Editing an antibody Fv against a bacterial DUF3764 protein

The starting design was an antibody Fv that sat across the helices and one strand of a bacterial DUF3764 domain-containing protein. Every structure here was computed, and every effect on binding is a model's judgement of a predicted interface rather than a measurement.

Target sequence: MFVKGTITLSKGFETWKNMVSANETKMRKIGFRIVYAGTAVGDDSQLTVIMQFDSPQALEEFKNDAELTRERIEAGVNMETAVMTPMTDLSITNVPS

Starting design: VH: EVKLLESGPGLVQPSQTLSLTCTVSGFSLNIYEVSWVRQPPGKGLEWIAAISWFGRKKYNSALKSRLSINRDTSKSQVFLKMNSLQTEDTAIYFCTRSLWFNQKTYWGPGTMVTVSS VL: DIQMTQSPPSLSASLGDKVTITCQASQDIDIMLAWYQQKPGKAPRQLIRYASLLSLGTPSRFSGSGSGRDFSFSISNVASEDIASYYCLQYRSGYTFGAGTKLEIK

Backbone model:
């Protein structure tokens, strides 16, 4: 299942990316992956992310994982700005192949 | 504009079933979680139940045997039923958009329910 | 279920004072704690989330700290509009409010 997130970063994309890389084992344990993440051209604070969760339970575990939440805050994620939108499974990627 | 509005019977008798409706606007039930919280007169807040954006139900364990939460996403409504009412169930009942995906919680104004013979 | 022990049950303060309210969780909840203000006859308003992050519109004189099981909430420079009841809420597993703290201004 796909979830779109839009988030303001206070410490830029590189700091956020390093946090993601440090947490790949946790992401596998929870059961999700990032299929896209990037910031707006000219604005390194405006992050868009597309996540894919193995199940609704994995999404609940992501929401409730306190260690990952603390690390996201420390990496500059402004939680006040986070908008998370569940997306349909009827989707395309990597077109054309 | 985010709004939540509770409606209910006001006065009910002991042993009856309470039925409450929360009508929401300005957001989708398919994205946000809605909770019910009650407050007896002069007392603190007590979380009762929640229904998630994908329909998962959570209940306060002390009350679970008497509770049922449901929703109609097409009507933007969340429903709470509470069986076997007692006078201790007298409270203001709020519906609220819960702490989900780090969103701000919005609250309705509450509806008073008095359980009295 | 996670229990929340909030203290004190009431406080009396003078304008300009600093006051502190505490909550203790029965289990480790990390930073999954919020603070709410409720004025008489009104719905609660969230002031703080994740133990220390001010919610939008919360004046900077409000603060929170803590992690694990022990949390505190402080109001510096108490003002008359701060007359309210204050509640912590854990949201690590289910939801549990503290019993509340009533703040009165002398």
């Amino acid at each position: 299942m796909f979830v779109k997130g839009t988030i303001t970063l206070s410490k830029g994309f590189e700091t956020w990316k390093n946090m993601v890389s440090a947490n790949e084992t946790k992401m596998r344990k929870i059961g999700f992956r990032i299929v896209y993440a990037g910031t707006a051209v000219g604005d390194d604070s405006q992050l868009t992310v597309i996540m894919q969760f193995d199940s609704p339970q994995a999404l609940e575990e992501f929401k409730n994982d306190a260690e990952l939440t603390r690390e996201r805050i420390e990496a500059g994620v402004n939680m006040e700005t986070a908008v998370m939108t569940p997306m349909t499974d009827l989707s395309i990627t990597n077109v054309p192949s | 504009e985010v709004k939540l509005l509770e409606s209910g019977p006001g006065l009910v008798q002991p042993s009856q079933t309470l039925s409450l409706t929360c009508t929401v606007s300005g957001f989708s039930l398919n994205i946000y979680e809605v909770s019910w919280v009650r407050q007896p007169p002069g007392k603190g807040l007590e979380w009762i139940a929640a229904i998630s954006w994908f329909g998962r139900k959570k209940y306060n364990s002390a009350l679970k045997s008497r509770l049922s939460i449901n929703r109609d996403t097409s009507k933007s409504q969340v429903f709470l039923k509470m069986n076997s009412l007692q006078t201790e169930d007298t409270a203001i009942y709020f519906c609220t958009r819960s702490l989900w995906f780090n969103q701000k919680t919005y609250w309705g104004p509450g509806t008073m329910v008095t359980v009295s013979s | 279920d996670i229990q929340m022990t909030q203290s004190p049950p009431s406080l009396s303060a003078s304008l300009g004072d600093k006051v502190t309210i505490t909550c203790q969780a029965s289990q480790d909840i990390d930073i999954m704690l919020a603070w709410y203000q409720q004025k008489p006859g009104k719905a609660p308003r969230q002031l703080i989330r994740y133990a220390s992050l001010l919610s939008l519109g919360t004046p900077s004189r409000f603060s929170g700290s803590g992690s694990g099981r022990d949390f505190s909430f402080s109001i510096s420079n108490v003002a008359s509009e701060d007359i309210a009841s204050y509640y912590c809420l854990q949201y690590r597993s289910g939801y549990t409010f503290g019993a509340g703290t009533k703040l009165e201004i002398k």

Numbering runs sequentially along each chain. Binder residues carry VH or VL, and residues without a chain label are the target's.

VH Ile31 and VH Trp53 lay on the strand residue Pro86, while VH Phe54, VH Trp100 and VH Phe101 covered a helix from Pro56 to Lys63, the last also reaching Met84. VL Tyr50 and VL Leu53 rested on Ile73 and Met79. Salt bridges joined VL Asp30 to Arg70 and VL Arg49 to Glu80. Each trial was compared with the best design so far, called the reference.

The first trial, VL Tyr50→Lys, was expected to hurt binding badly. The CDR-L2 tyrosine had packed against Thr69, Ile73 and Met79, a largely nonpolar helical patch. The lysine variant could not be placed reliably, but a flexible, charged chain was probably a poor substitute for a flat ring there.

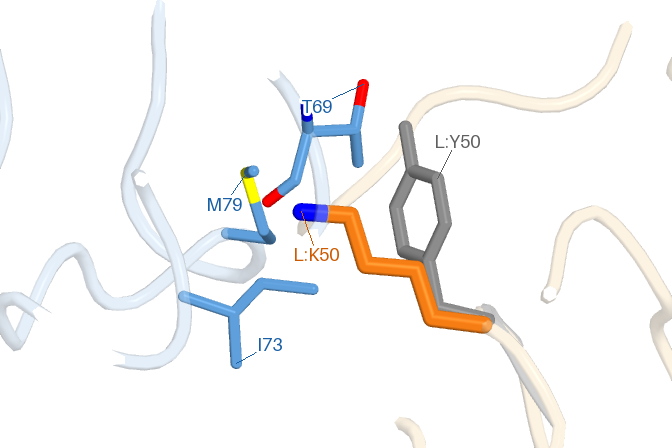
VL Tyr50→Lys laid onto the earlier pose beside Thr69, Ile73 and Met79, with the old side chain gray, the new one orange and target residues blue. Throughout, dashed lines are the polar contacts of just the one model drawn; the text follows the consensus of the predictions, so the two can differ.

VL Asp30→Tyr was expected to hurt. In CDR-L1, the aspartate had touched Ala66 and paired with Arg70. The model found no convincing pose for the variant, though a neutral tyrosine could not have kept that salt bridge.

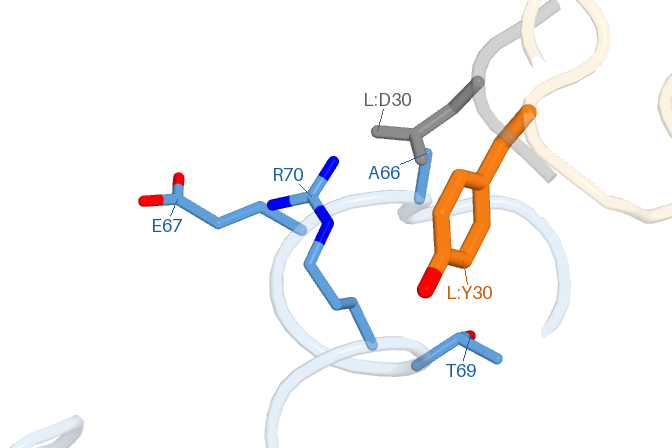
VL Asp30→Tyr with Ala66, Glu67, Thr69 and Arg70.

With VH Trp100→Tyr, predicted binding suffered. This CDR-H3 tryptophan had lain against Glu60 and Lys63, whose side chains offer nonpolar stems beneath their charged tips. The variant's placement was uncertain, but the smaller ring may have covered too little of the helix.

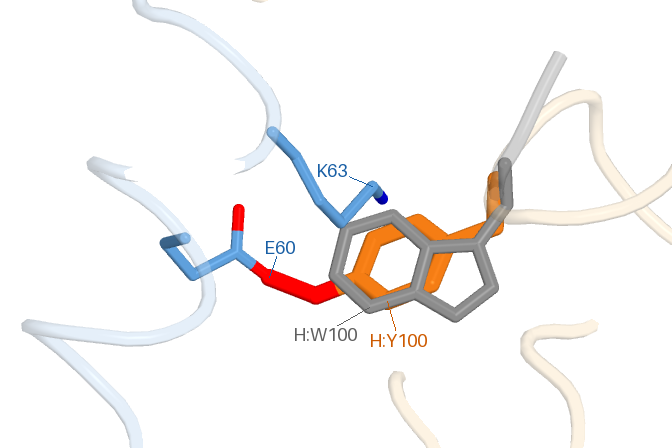
VH Trp100→Tyr with Glu60 and Lys63.

VL Ser55→Asn was expected to make little difference. The CDR-L2 serine had hydrogen-bonded to Glu80 through its backbone, whereas asparagine only grazed that residue. Elsewhere, VH Trp53 traded Pro86 for Pro56. The backbone bond seemed dispensable, and the serine stayed.

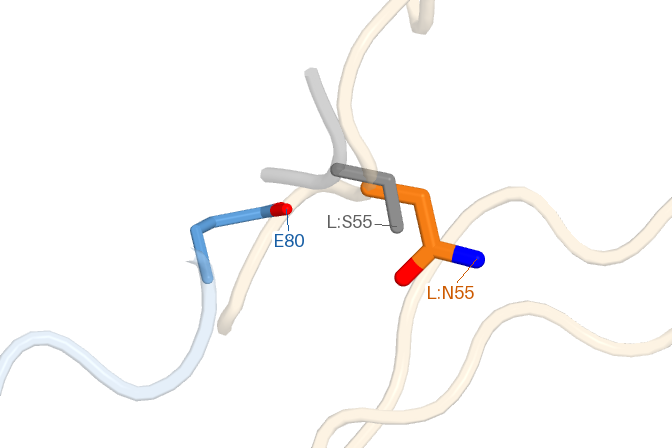
VL Ser55→Asn with Glu80.

For VL Arg92→Leu, the expectation was weaker binding. The CDR-L3 arginine had only brushed Asn64 and Ala66, and the leucine variant had no dependable pose. Such faint contacts did not explain the loss.

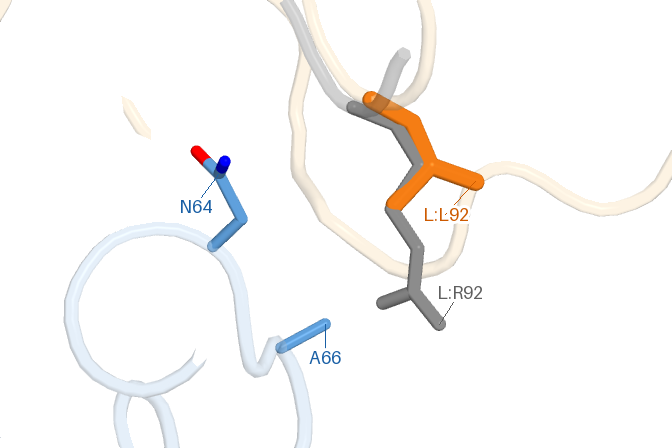
VL Arg92→Leu with Asn64 and Ala66.

VL Tyr50→Asp was expected to do heavy damage. As with lysine, the ring that had covered Thr69, Ile73 and Met79 was gone, and no trustworthy pose emerged. Since both charges fared badly, the likely trouble was replacing aromatic packing with a charged group of either sign.

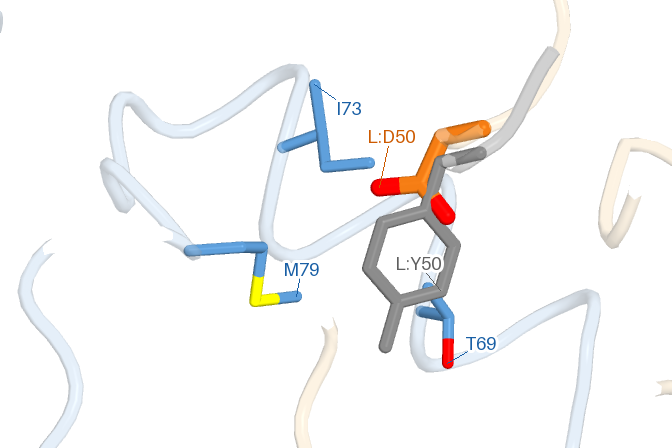
VL Tyr50→Asp with Thr69, Ile73 and Met79.

VH Asn102→Ser was expected to help, and it became the reference. The CDR-H3 asparagine had skimmed Met79, and serine touched Ala82 just as lightly. The gains appeared elsewhere: VH Trp53 picked up Pro56, and VH Lys58 formed a salt bridge with Glu60. A smaller side chain may have let the heavy chain settle more closely.

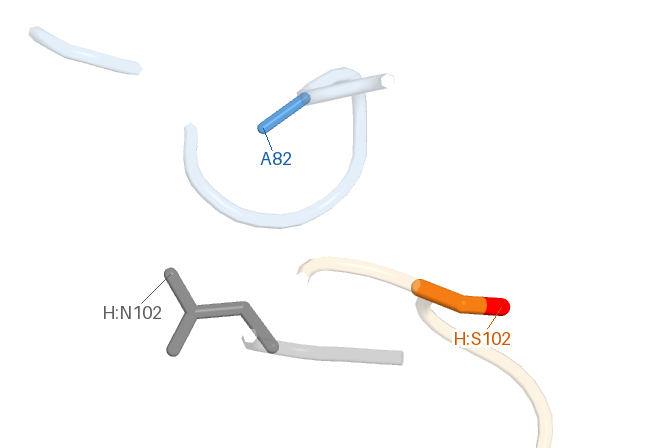
VH Asn102→Ser with Ala82, the old binder laid onto the new pose.

VH Phe101→Tyr left predicted binding about level and was not kept. In the reference, this CDR-H3 phenylalanine packed against Phe62, Lys63 and Met84, while tyrosine held only Met84. The added hydroxyl appeared tolerable, but brought no advantage on this mostly nonpolar surface.

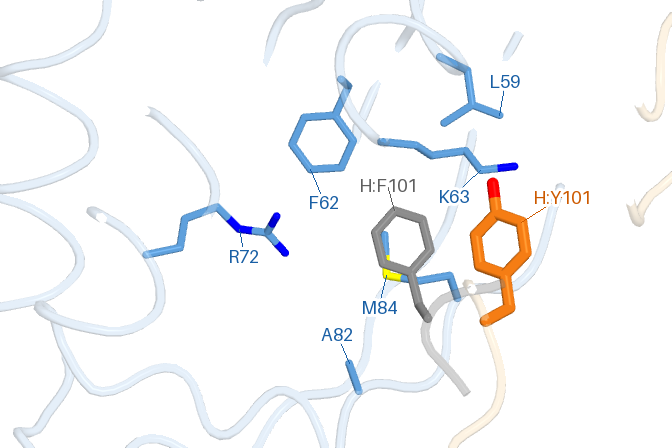
VH Phe101→Tyr with Leu59, Phe62, Lys63, Arg72, Ala82 and Met84.

VL Met32→Trp was expected to hurt. The CDR-L1 methionine had rested on Ala66, and the variant's position on the target was unclear. A rigid double ring may have been too bulky where a pliable chain had fitted close to the helix.

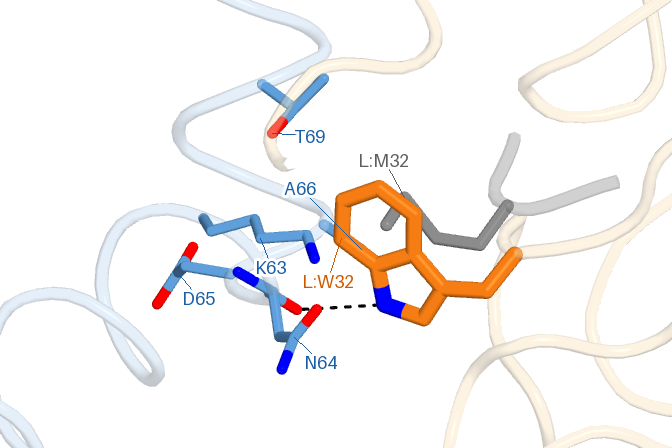
VL Met32→Trp with Lys63, Asn64, Asp65, Ala66 and Thr69.

A large drop in binding was expected from VH Phe54→Glu. The CDR-H2 ring had covered Pro56, Gln57 and Glu60. No reliable pose was available for glutamate, but it plausibly both gave up that packing and brought a negative charge near Glu60.

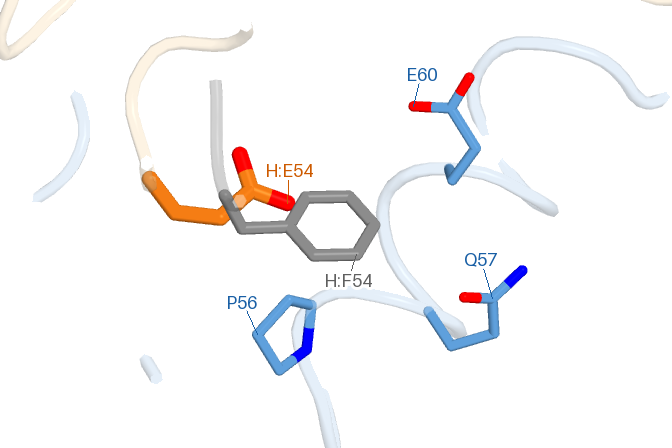
VH Phe54→Glu with Pro56, Gln57 and Glu60.

VH Gln103→Met was expected neither to help nor to hurt. Glutamine at this CDR-H3 position had lightly touched Glu80 and Thr81, and methionine did no more with Ala82. Neither seemed engaged enough for polarity to matter, so the reference stood.

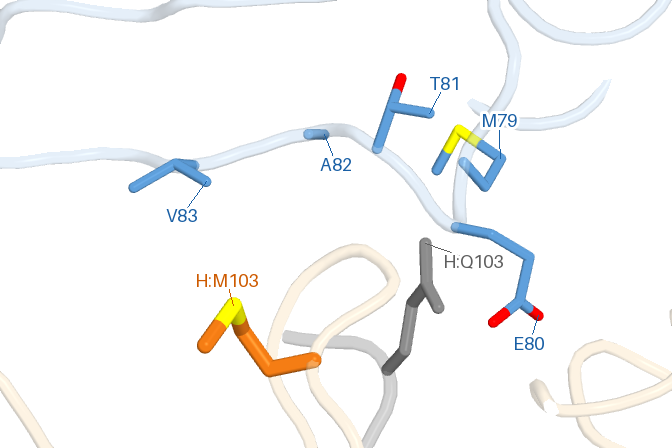
VH Gln103→Met with Met79, Glu80, Thr81, Ala82 and Val83.

VH Leu29→Arg was expected to help greatly and joined VH Ser102 in the new reference. The CDR-H1 leucine had made no consistent contact with the target. With arginine, the pose shifted and the residue's backbone hydrogen-bonded to Thr85. Its neighbor VH Asn30 bonded to the backbones of Ala82 and Met84 and packed on Val83, while VH Trp53 let go of Met1, Pro56 and Leu59. The benefit probably came from seating the loop along the strand, whose backbone offered hydrogen-bond partners, rather than from any pairing of the new charge.

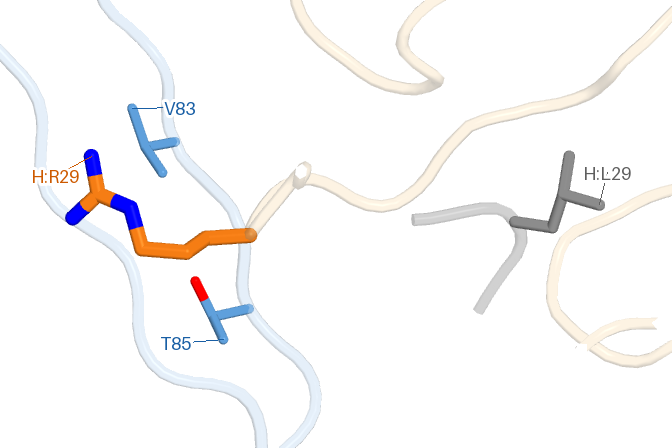
VH Leu29→Arg with Val83 and Thr85, the old binder laid onto the new pose.

With VL Asp30→Trp, binding was expected to weaken. Tryptophan packed against Ala66, Thr69 and Arg70, but the salt bridge was gone. Its neighbors also lost contacts: VL Ile31 with Arg70, VL Met32 with Ala66, and VL Tyr50 with Thr69. Taken with the tyrosine result, this suggested that a small acid suited the site better than a large ring.

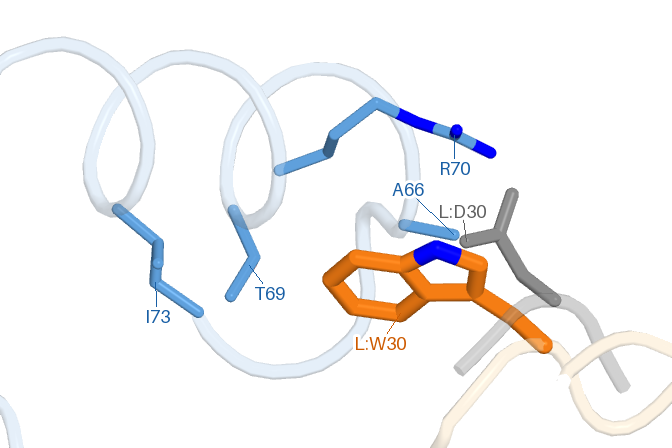
VL Asp30→Trp with Ala66, Thr69, Arg70 and Ile73.

No real change was expected from VL Leu56→Tyr, which was set aside. Both the CDR-L2 leucine and its replacement barely reached Glu80, so the larger side chain apparently found nothing more to hold.

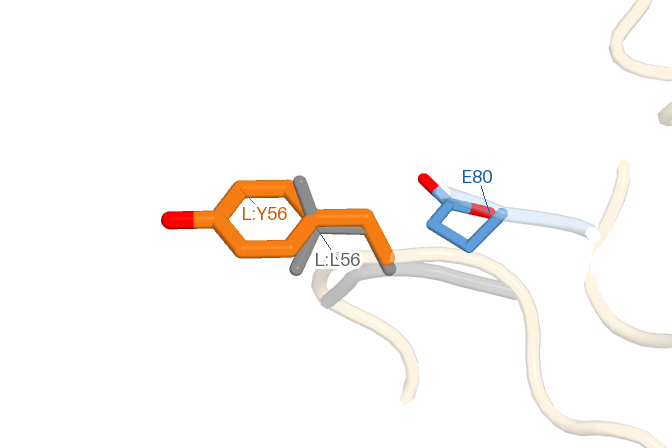
VL Leu56→Tyr with Glu80.

VH Arg56→Leu was expected to help and was carried forward. The CDR-H2 arginine had packed against Glu60 and formed a salt bridge with it, whereas leucine lay on Pro56. VH Ile31 gained Val3, VH Glu33 paired with Lys63, and VH Trp100 reached Phe53 while leaving Glu60. VH Phe101 lost Lys63. Nonpolar packing and these rearrangements seem to have outweighed the lost bridge, perhaps because VH Lys58 could still pair with Glu60.

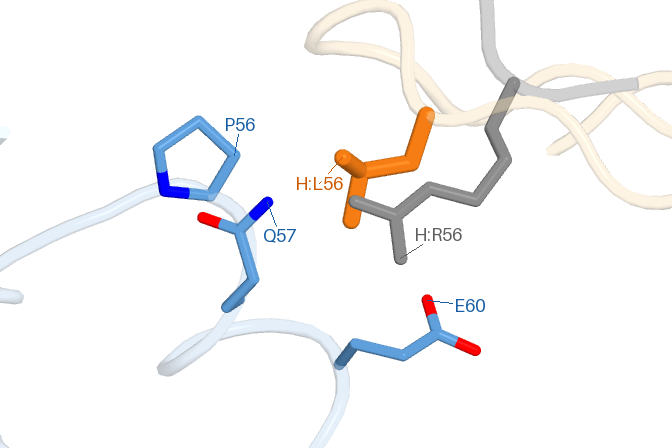
VH Arg56→Leu with Pro56, Gln57 and Glu60.

The best design overall was VH Leu29→Arg/Arg56→Leu/Asn102→Ser, with VL unchanged. It was expected to bind far better than the start, and its interface was predicted with confidence.

Final design: VH: EVKLLESGPGLVQPSQTLSLTCTVSGFSRNIYEVSWVRQPPGKGLEWIAAISWFGLKKYNSALKSRLSINRDTSKSQVFLKMNSLQTEDTAIYFCTRSLWFSQKTYWGPGTMVTVSS VL: DIQMTQSPPSLSASLGDKVTITCQASQDIDIMLAWYQQKPGKAPRQLIRYASLLSLGTPSRFSGSGSGRDFSFSISNVASEDIASYYCLQYRSGYTFGAGTKLEIK

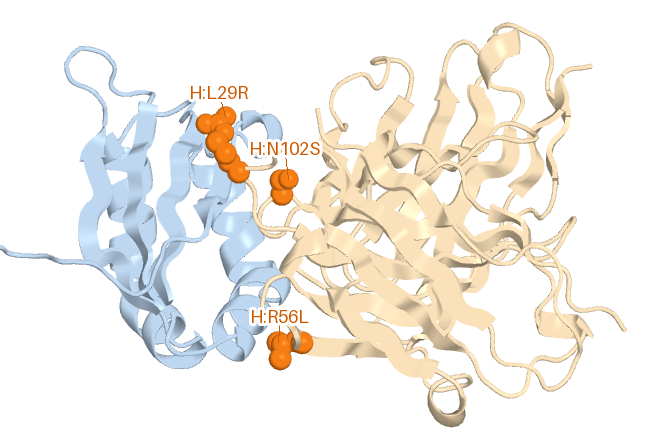
The whole final complex, with the target pale blue, the binder pale orange and side chains that differ from the start as orange spheres.

For this target, the predictions favor aromatic side chains on its nonpolar surfaces. In the final model, VH Trp100 packed among Phe53, Leu59, Phe62, Lys63 and Met84, and VH Phe101 reached residues including Ile7, Phe62, Val77, Met79 and Met84. VH Phe54 covered Met1, Pro56 and Leu59, with VH Leu56 beside it on Pro56, while VL Tyr50 held Thr69, Ile73 and Met79.

They also favor CDR-H1 running along Ala82 to Pro86, with arginine at VH 29, a hydrogen-bonding asparagine at VH 30 and a nonpolar isoleucine at VH 31, and a small residue at VH 102. Complementary charges completed the modelled interface: VL Asp30 with Arg70, VL Arg49 with Glu80, VH Glu33 with Lys63 and VH Lys58 with Glu60, although the last two binder residues also sat near like charges.

The predictions argue against a charge at VL 50, an acid at VH 54, bulky rings at VL 30 or VL 32, tyrosine at VH 100 and leucine at VL 92. The edits tried at VL 55, VL 56, VH 101 and VH 103 offered no expected gain.